The target is exodeoxyribonuclease III from Otophysi, a group of bony fishes, and the sequence may be just one domain of it. The site combines a hydrophobic helical patch, a short strand and loops bearing charged side chains. The binder is a nanobody, numbered sequentially rather than by an antibody scheme. Every structure and outcome here was computed, not measured.

Target: MCFTNLISLLMRLFGWIYRKVMISDDGVETPVFFDLETTGLDTSTCDIVQLSAISGENSFNAYMLPRCRMTDGAARVTGLTVHDGTLHLHRRPVSTTPHRQALTGFISFLKTVNRPFLVGHNSIRFDWPILMRVLKEFGLSEEFGEVVSGCVDTLSMSREMFRLERYSQPFLVLHFLRQTYGAHDATEDARTLQELYGVWKPS

Starting nanobody: QVQLVESGGGLVQAEGSLRLSCLVSGDTSDILSMGWYRQAPGKQREFVARIFSSGKTEYADSVRGRFTISKDNSKKTLYLQMGSLQPEDTAVYYCRLWAWSIYWGQGTQVTVSS

Structure prediction before any mutation:
């Protein structure tokens, strides 16, 4: 594949995204990039283990001791395990926050952002239903809904805008940013998503 | 999939009133919030008002107390009642809808003469 052809394609696709997607040009609404790590893939029953969010230079991260068992698959891909009632990341203990406190902390972080909206990858099918269910469980849905104006799903957005082989975040990051990164760390996933969104550059 | 059609713009004298409407059609199952933005000649597009799914509203300082945003879910219509209009309110007004993506209408011209 010719190097020049790829750059030309990226520049054309970037211009097309810029015209079609989201342009927030007045500083009134600010994207907050977020990601969850969970105990499993069943959005109706899994529990949140890590919630990360990034907006500009500011970040939020909370680990939570899961209230249900980590599946073997989730443990393998995330490096998160529970041993003797303690959460470990890659076999090192990490500090956790009770779910209510982590969620109220997340809402407080969002309140520091001018008119925040959430940006996540595959969030329609995964992150959002889980987040909404857990927020409801702790009676926080109304407080959250009064702070966040909306949620954008970059998987759906990229599928509308591009004709690509894949639309996973690792593939998009490699395709548009020429980078590889470690998937399934919510802080890293949120950071790379912010970088990818910046290349698409809504204004 | 989703279409937004604004109406109700026009020419009005200063201190007058207008009501803008935005008809929403298509798949709207996951609307999170809706709002109005405006763009005056030579300026960047700016926020005017929005309404969240909870019913909570927000207004730009320049329109607070003069404009009222509302919605009628049964008619799938977003409204902007504009009162005490001033020449500075002259702009193209755009409807915006937040769902799993962002949608804009084509805009409706509002011109306020002195």
């Amino acid at each position: 594949m010719c190097f020049t052809n790829l750059i030309s394609l990226l520049m054309r696709l970037f211009g097309w995204i810029y015209r079609k997607v989201m342009i927030s040009d007045d500083g009134v609404e600010t994207p907050v990039f977020f990601d969850l790590e969970t105990t499993g893939l069943d959005t109706s029953t899994c529990d949140i283990v890590q919630l990360s969010a990034i907006s500009g230079e500011n970040s939020f991260n909370a680990y939570m001791l899961p209230r249900c068992r980590m599946t073997d698959g989730a443990a393998r891909v995330t490096g998160l395990t529970v041993h003797d009632g303690t959460l470990h990341l890659h076999r090192r203990p990490v500090s956790t926050t009770p779910h209510r406190q982590a969620l109220t902390g997340f809402i407080s972080f969002l309140k520091t952002v001018n008119r925040p909206f959430l940006v996540g990858h595959n969030s329609i099918r995964f992150d959002w239903p889980i987040l909404m269910r857990v927020l409801k469980e702790f009676g926080l849905s109304e407080e959250f809904g009064e702070v966040v104006s909306g949620c954008v799903d970059t998987l759906s957005m990229s599928r509308e805008m591009f004709r690509l082989e894949r639309y996973s975040q690792p593939f998009l990051v490699l395709h548009f940013l020429r980078q590889t990164y470690g998937a399934h760390d919510a802080t890293e996933d949120a950071r790379t998503l912010q970088e990818l969104y910046g290349v698409w550059k809504p204004s | 999939q989703v279409q937004l059609v604004e109406s109700g713009g026009g020419l009005v004298q200063a201190e007058g009133s207008l009501r803008l409407s935005c008809l929403v059609s298509g798949d709207t199952s996951d609307i999170l919030s809706m709002g109005w933005y405006r763009q005056a000649p030579g300026k960047q597009r700016e926020f005017v008002a929005r309404i969240f799914s909870s019913g909570k509203t927000e207004y730009a300082d320049s329109v607070r107390g003069r404009f009222t945003i509302s919605k009628d879910n049964s008619k799938k219509t977003l409204y902007l009642q504009m009162g005490s209009l001033q020449p500075e309110d002259t702009a193209v007004y755009y409807c915006r809808l937040w769902a799993w993506s962002i949608y804009w209408g084509q805009g409706t011209q509002v011109t306020v003469s002195s």

The starting design, the first lead, set Leu32 and Trp100 against target Trp128, while its Arg50 and Arg96 formed salt bridges with target Glu29.

## Leu32 to Ile

Changing Leu32 to Ile weakened predicted affinity. In CDR1, leucine had rested against target Trp128 and Gly150, but the mutant had no reliable pose. Isoleucine is equally greasy but branches nearer the backbone, so shape probably mattered.

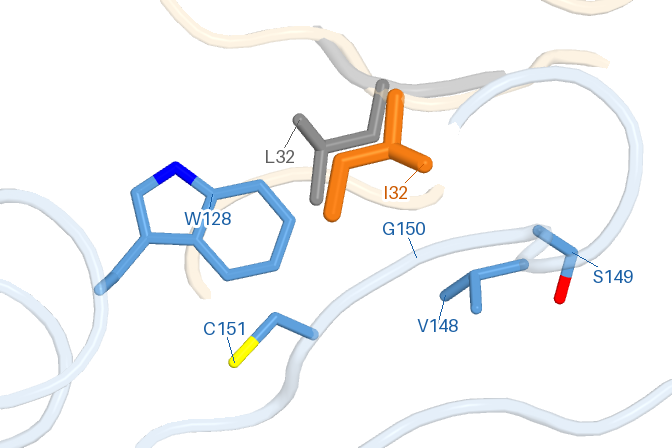
Leu32 to Ile, overlaid on the earlier pose near target Trp128 and Gly150, with the old side chain gray, the new one orange and target residues blue. Dashes in these pictures mark polar contacts in a single prediction; the discussion ignores those that don't recur across predictions.

## Lys56 to His, Trp98 to Gln

For the mutant with Lys56 to His and Trp98 to Gln, predicted affinity declined. Lys56 in CDR2 had touched target Glu146, while Trp98 in CDR3 had hydrogen-bonded to target Glu29 and covered Phe117, Gly150 and Val152. No convincing complex emerged, and either mutation could have been responsible.

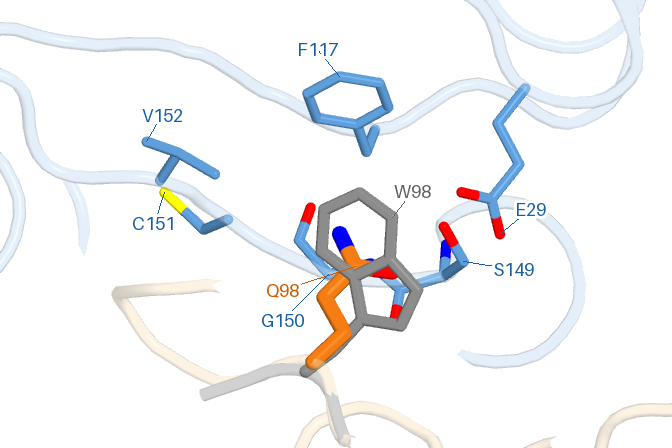
Trp98 to Gln, overlaid on the earlier pose near target Glu29, Phe117 and Val152.

## Lys56 to Glu

According to the model, Lys56 to Glu likely diminished binding. The mutant could not be placed with confidence. Swapping a positive charge for a negative one beside target Glu146, with Glu142 nearby, plausibly introduced repulsion.

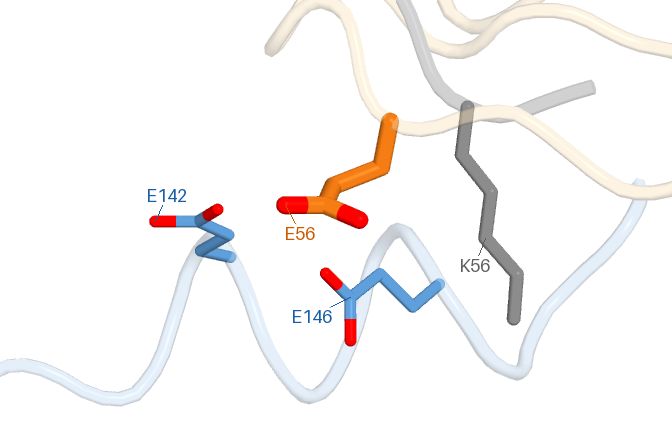
Lys56 to Glu, with target Glu142 and Glu146.

## Trp98 to Gly, Trp100 to Phe

Changing Trp98 to Gly and Trp100 to Phe improved predicted affinity, and this mutant became the current lead. Gly98 only grazed target Ser149 and Gly150. Phe100 kept the packing on target Ile124 and Trp128 but lacked the backbone hydrogen bond to Asp153.

The pose shifted. Binder Leu32 traded target Gly150 for Val148, Phe52 reached Gly145 and Ser54 reached Glu142, while Ser33 lost its packing on Ser149 and Arg50 its salt bridge. A slimmer CDR3 may have let the nanobody settle better, though neither mutation can be credited alone.

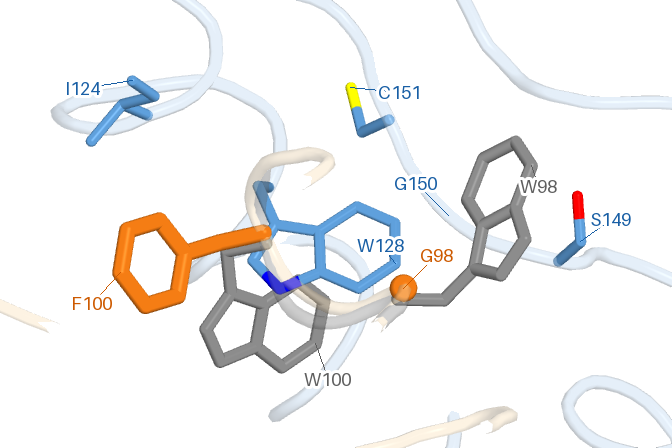
Trp98 to Gly and Trp100 to Phe near target Ile124, Trp128 and Gly150, with the old binder overlaid on the new pose.

## Ala99 to Gly

With Ala99 to Gly, computed affinity declined. This CDR3 position kept its backbone hydrogen bond to target Cys151. Binder Tyr37 gained packing on target Glu29, while Leu32 lost Val148. The contacts offered no clear explanation, although glycine next to Gly98 may have left the loop too floppy.

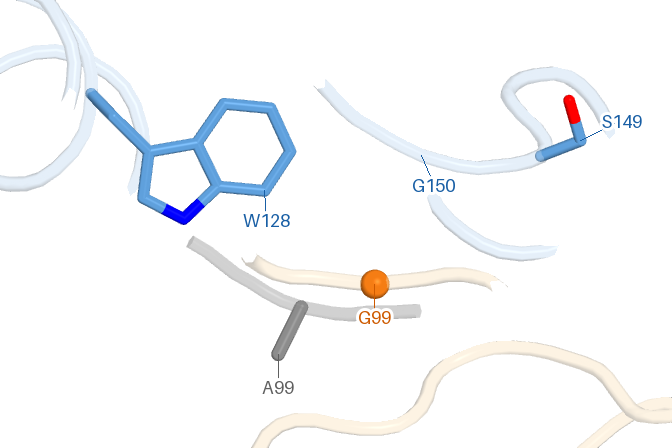
Ala99 to Gly, with target Trp128, Ser149 and Gly150.

## Glu58 to Asp

By the model's account, Glu58 to Asp likely had little effect on binding, and the current lead stayed. Glu58 in CDR2 had no stable partner in that design, whereas Asp58 formed a salt bridge with target Arg115. Binder Arg50 also met Arg115, but Phe52 lost Gly145. Exposed salt bridges often gain little over contact with water, which may apply here.

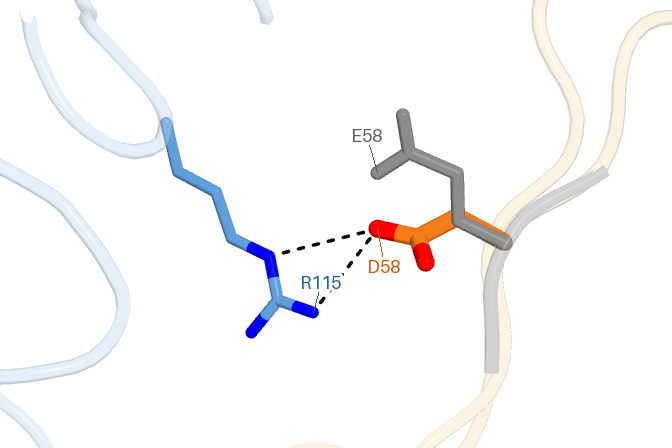
Glu58 to Asp, with target Arg115.

## Gly98 to Glu

Changing Gly98 to Glu sharply weakened predicted affinity. Where glycine had skimmed target Ser149 and Gly150, glutamate left no credible pose. It probably brought both bulk and negative charge too close to target Glu29.

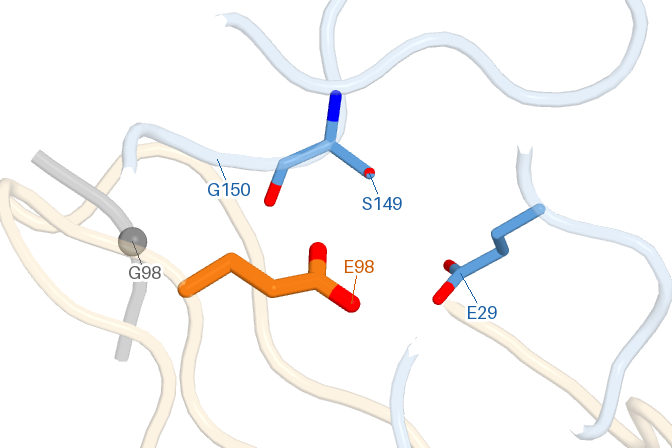
Gly98 to Glu, with target Glu29, Ser149 and Gly150.

## Ala99 to Leu, Phe100 to Trp

For the mutant with Ala99 to Leu and Phe100 to Trp, predicted affinity fell. Position 99 exchanged its backbone bond to target Cys151 for packing on Glu29, and position 100 left Ile124 and Trp128 for Val152. In the shifted pose, binder Asp30 met target Ile124 and Leu32 gained a backbone bond to Ser149, but Ser54 lost Glu142. The combined bulk seemed to push CDR3 out of its seat.

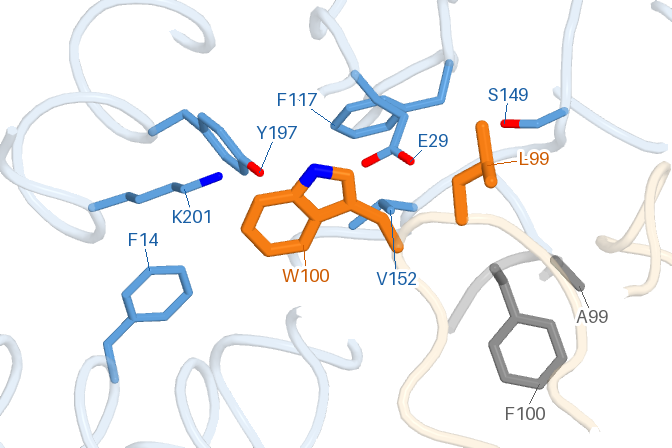
Ala99 to Leu and Phe100 to Trp near target Glu29, Phe117 and Val152, with the old binder overlaid on the new pose.

## Leu32 to Ser, Arg96 to Ser

The model suggested that Leu32 to Ser with Arg96 to Ser greatly diminished binding. Leu32 had nestled against target Trp128, Phe144, Gly145 and Val148. Arg96 in CDR3 had paired with target Glu29 and hydrogen-bonded to Ser149. No dependable pose remained. Serine offers neither the greasy surface nor the charged reach, though the two losses could not be separated.

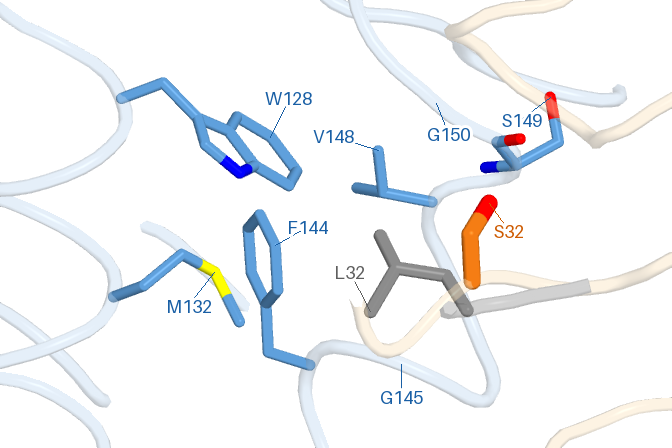
Leu32 to Ser, overlaid on the earlier pose near target Trp128, Phe144 and Val148.

## Ser101 to Gly

Changing Ser101 to Gly improved predicted affinity, making this mutant the current lead. Serine had only brushed target Ile124 and Cys151, whereas glycine made a backbone hydrogen bond to Cys151. Binder Tyr37 and Arg96 also gained packing on target Glu29, and Arg50 on Arg115. Removing the side chain probably let CDR3 lie closer along the target strand.

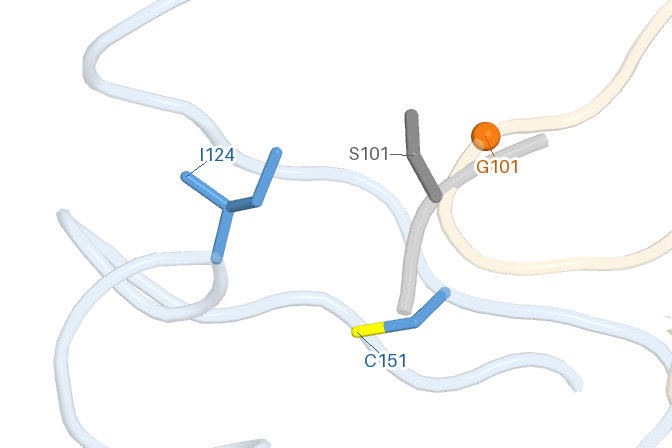
Ser101 to Gly, with target Ile124 and Cys151.

## Gly101 to Ala, Ile102 to Val

For the mutant with Gly101 to Ala and Ile102 to Val, modelled affinity declined steeply. Ala101 kept the backbone bond to target Cys151, but Val102 held neither of isoleucine's partners, target Phe117 and Val152. Binder Phe100 also lost target Ser123. The end of CDR3 apparently fitted less snugly.

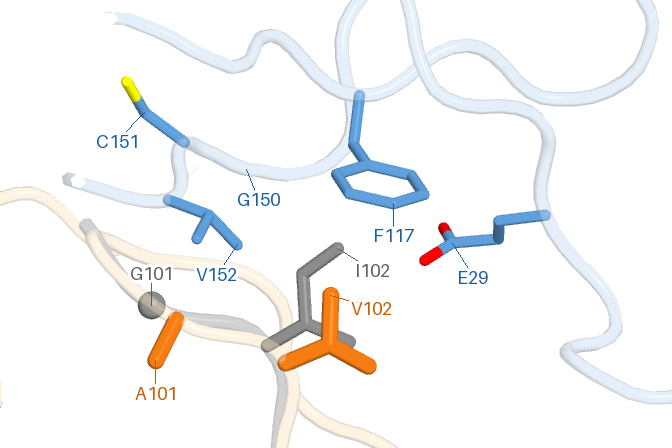
Gly101 to Ala and Ile102 to Val, with target Phe117, Cys151 and Val152.

## Ile102 to Val

According to the model, Ile102 to Val alone likely diminished binding. The shorter side chain still touched target Val152 but missed Phe117. Binder Arg96 lost a hydrogen bond to target Ser149, and Phe100 lost Ser123 and Cys151. The drop was milder than in the previous mutant, suggesting that Ala101 had carried its own cost.

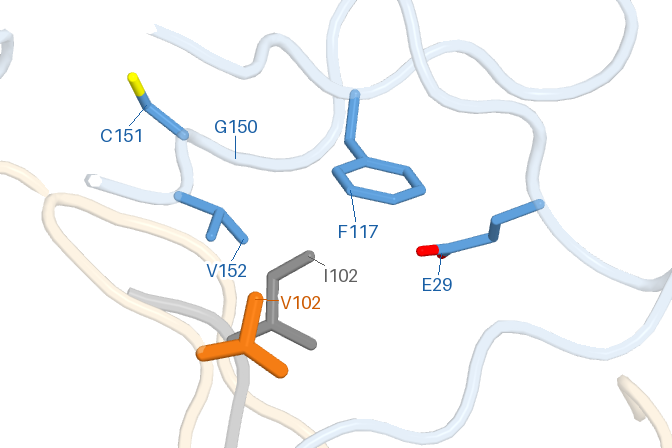
Ile102 to Val, with target Phe117 and Val152.

## Arg96 to Lys

Changing Arg96 to Lys weakened predicted affinity. Lysine preserved the packing and salt bridge with target Glu29 but not the hydrogen bonds to Ser149, and binder Phe100 lost target Ser123 and Cys151. Charge alone seemed insufficient, since arginine's broad guanidinium group had engaged both partners at once.

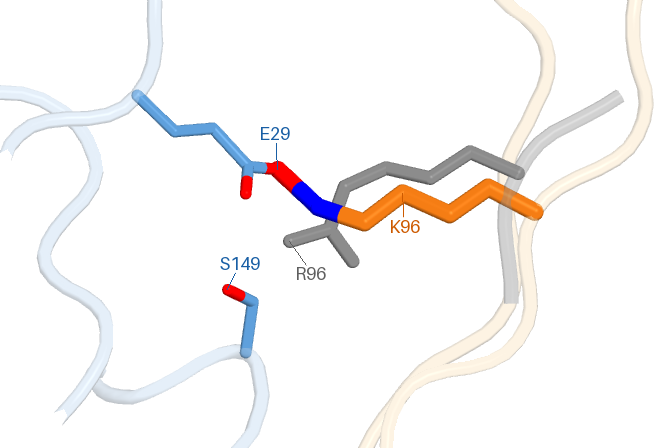
Arg96 to Lys, with target Glu29 and Ser149.

## Gly98 to Leu, Phe100 to Trp

With Gly98 to Leu and Phe100 to Trp, computed affinity declined. The nanobody adopted a different pose, with Leu98 on target Trp128. Trp100 left phenylalanine's place around target Ile124 and Cys151, packing on Met132 and Arg133 and making a backbone hydrogen bond with Trp128. Again, a bulkier CDR3 appeared incompatible with the current lead's fit.

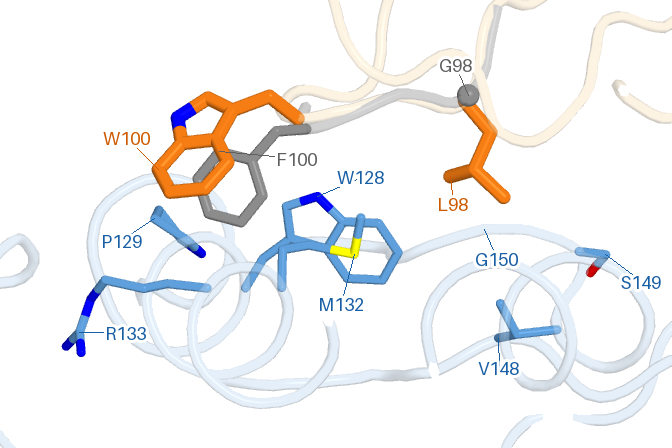
Gly98 to Leu and Phe100 to Trp near target Trp128, Met132 and Arg133, with the old binder overlaid on the new pose.

## Leu32 to Phe, Ser54 to Trp

The model indicated that Leu32 to Phe with Ser54 to Trp severely diminished binding. Leu32 had contacted target Trp128 and Val148, while Ser54 in CDR2 had lain against target Glu142 and Glu146, hydrogen-bonding to the latter. No trustworthy pose was found. Either ring might have crowded the interface.

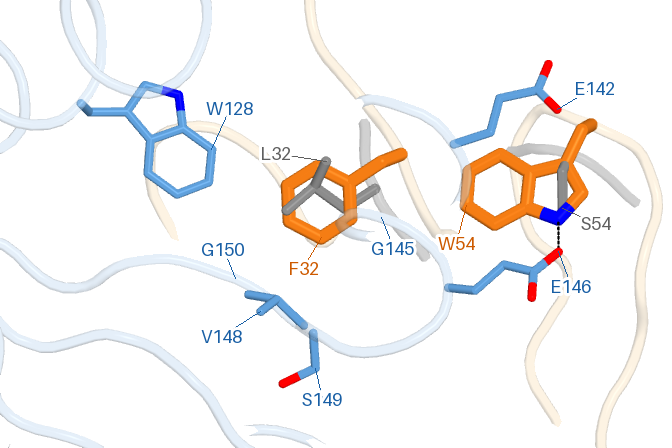
Leu32 to Phe and Ser54 to Trp, with target Trp128, Glu142, Glu146 and Val148.

## Phe100 to Leu

Changing Phe100 to Leu improved predicted affinity, and this mutant became the current lead. Leucine kept the packing on target Ile124 and Trp128 while giving up Ser123, Cys151 and Asp153. Lost contacts do not explain a gain, but a compact aliphatic side chain may have suited the patch better than a rigid ring.

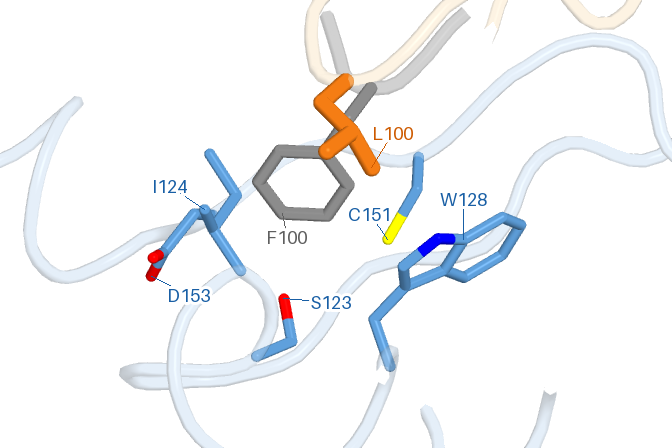
Phe100 to Leu, with target Ser123, Ile124, Trp128, Cys151 and Asp153.

## What this target wants

That last mutant was the best overall, carrying Trp98 to Gly, Trp100 to Leu (by way of Phe) and Ser101 to Gly. It had a confidently modelled interface and was predicted to bind far better than the start.

Final nanobody: QVQLVESGGGLVQAEGSLRLSCLVSGDTSDILSMGWYRQAPGKQREFVARIFSSGKTEYADSVRGRFTISKDNSKKTLYLQMGSLQPEDTAVYYCRLGALGIYWGQGTQVTVSS

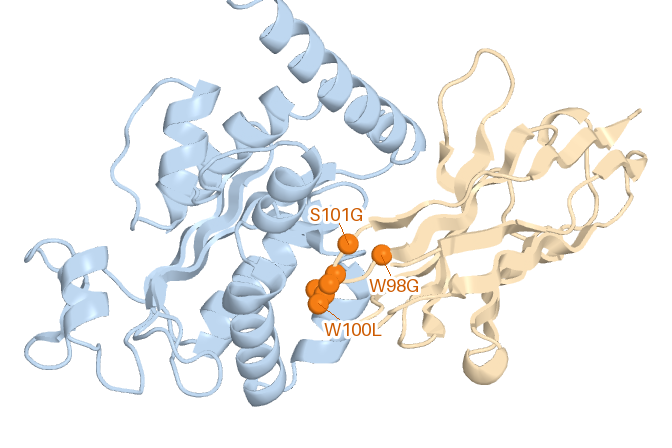
The final complex, with the target pale blue, the binder pale orange and side chains that differ from the start as orange spheres.

The predictions favored a slim CDR3 lying along the target strand, with Gly98 leaving room and Ala99 and Gly101 bonding through their backbones to target Cys151. Around it, they favored medium-sized hydrophobic side chains: Leu32 on target Trp128 and Val148, Leu100 on Ile124 and Trp128, and Ile102 spanning Phe117 and Val152.

Among polar positions, they favored Arg96 linking target Glu29 and Ser149, and the best design retained Ser54 and Lys56 beside target Glu146. Either acid served at binder position 58.

They disfavored acids at binder positions 56 and 98, paired bulky substitutions in CDR3, and glycine at 99. Even conservative swaps at 32, 96 and 102 lowered predicted affinity, suggesting that precise shape mattered as much as general chemistry.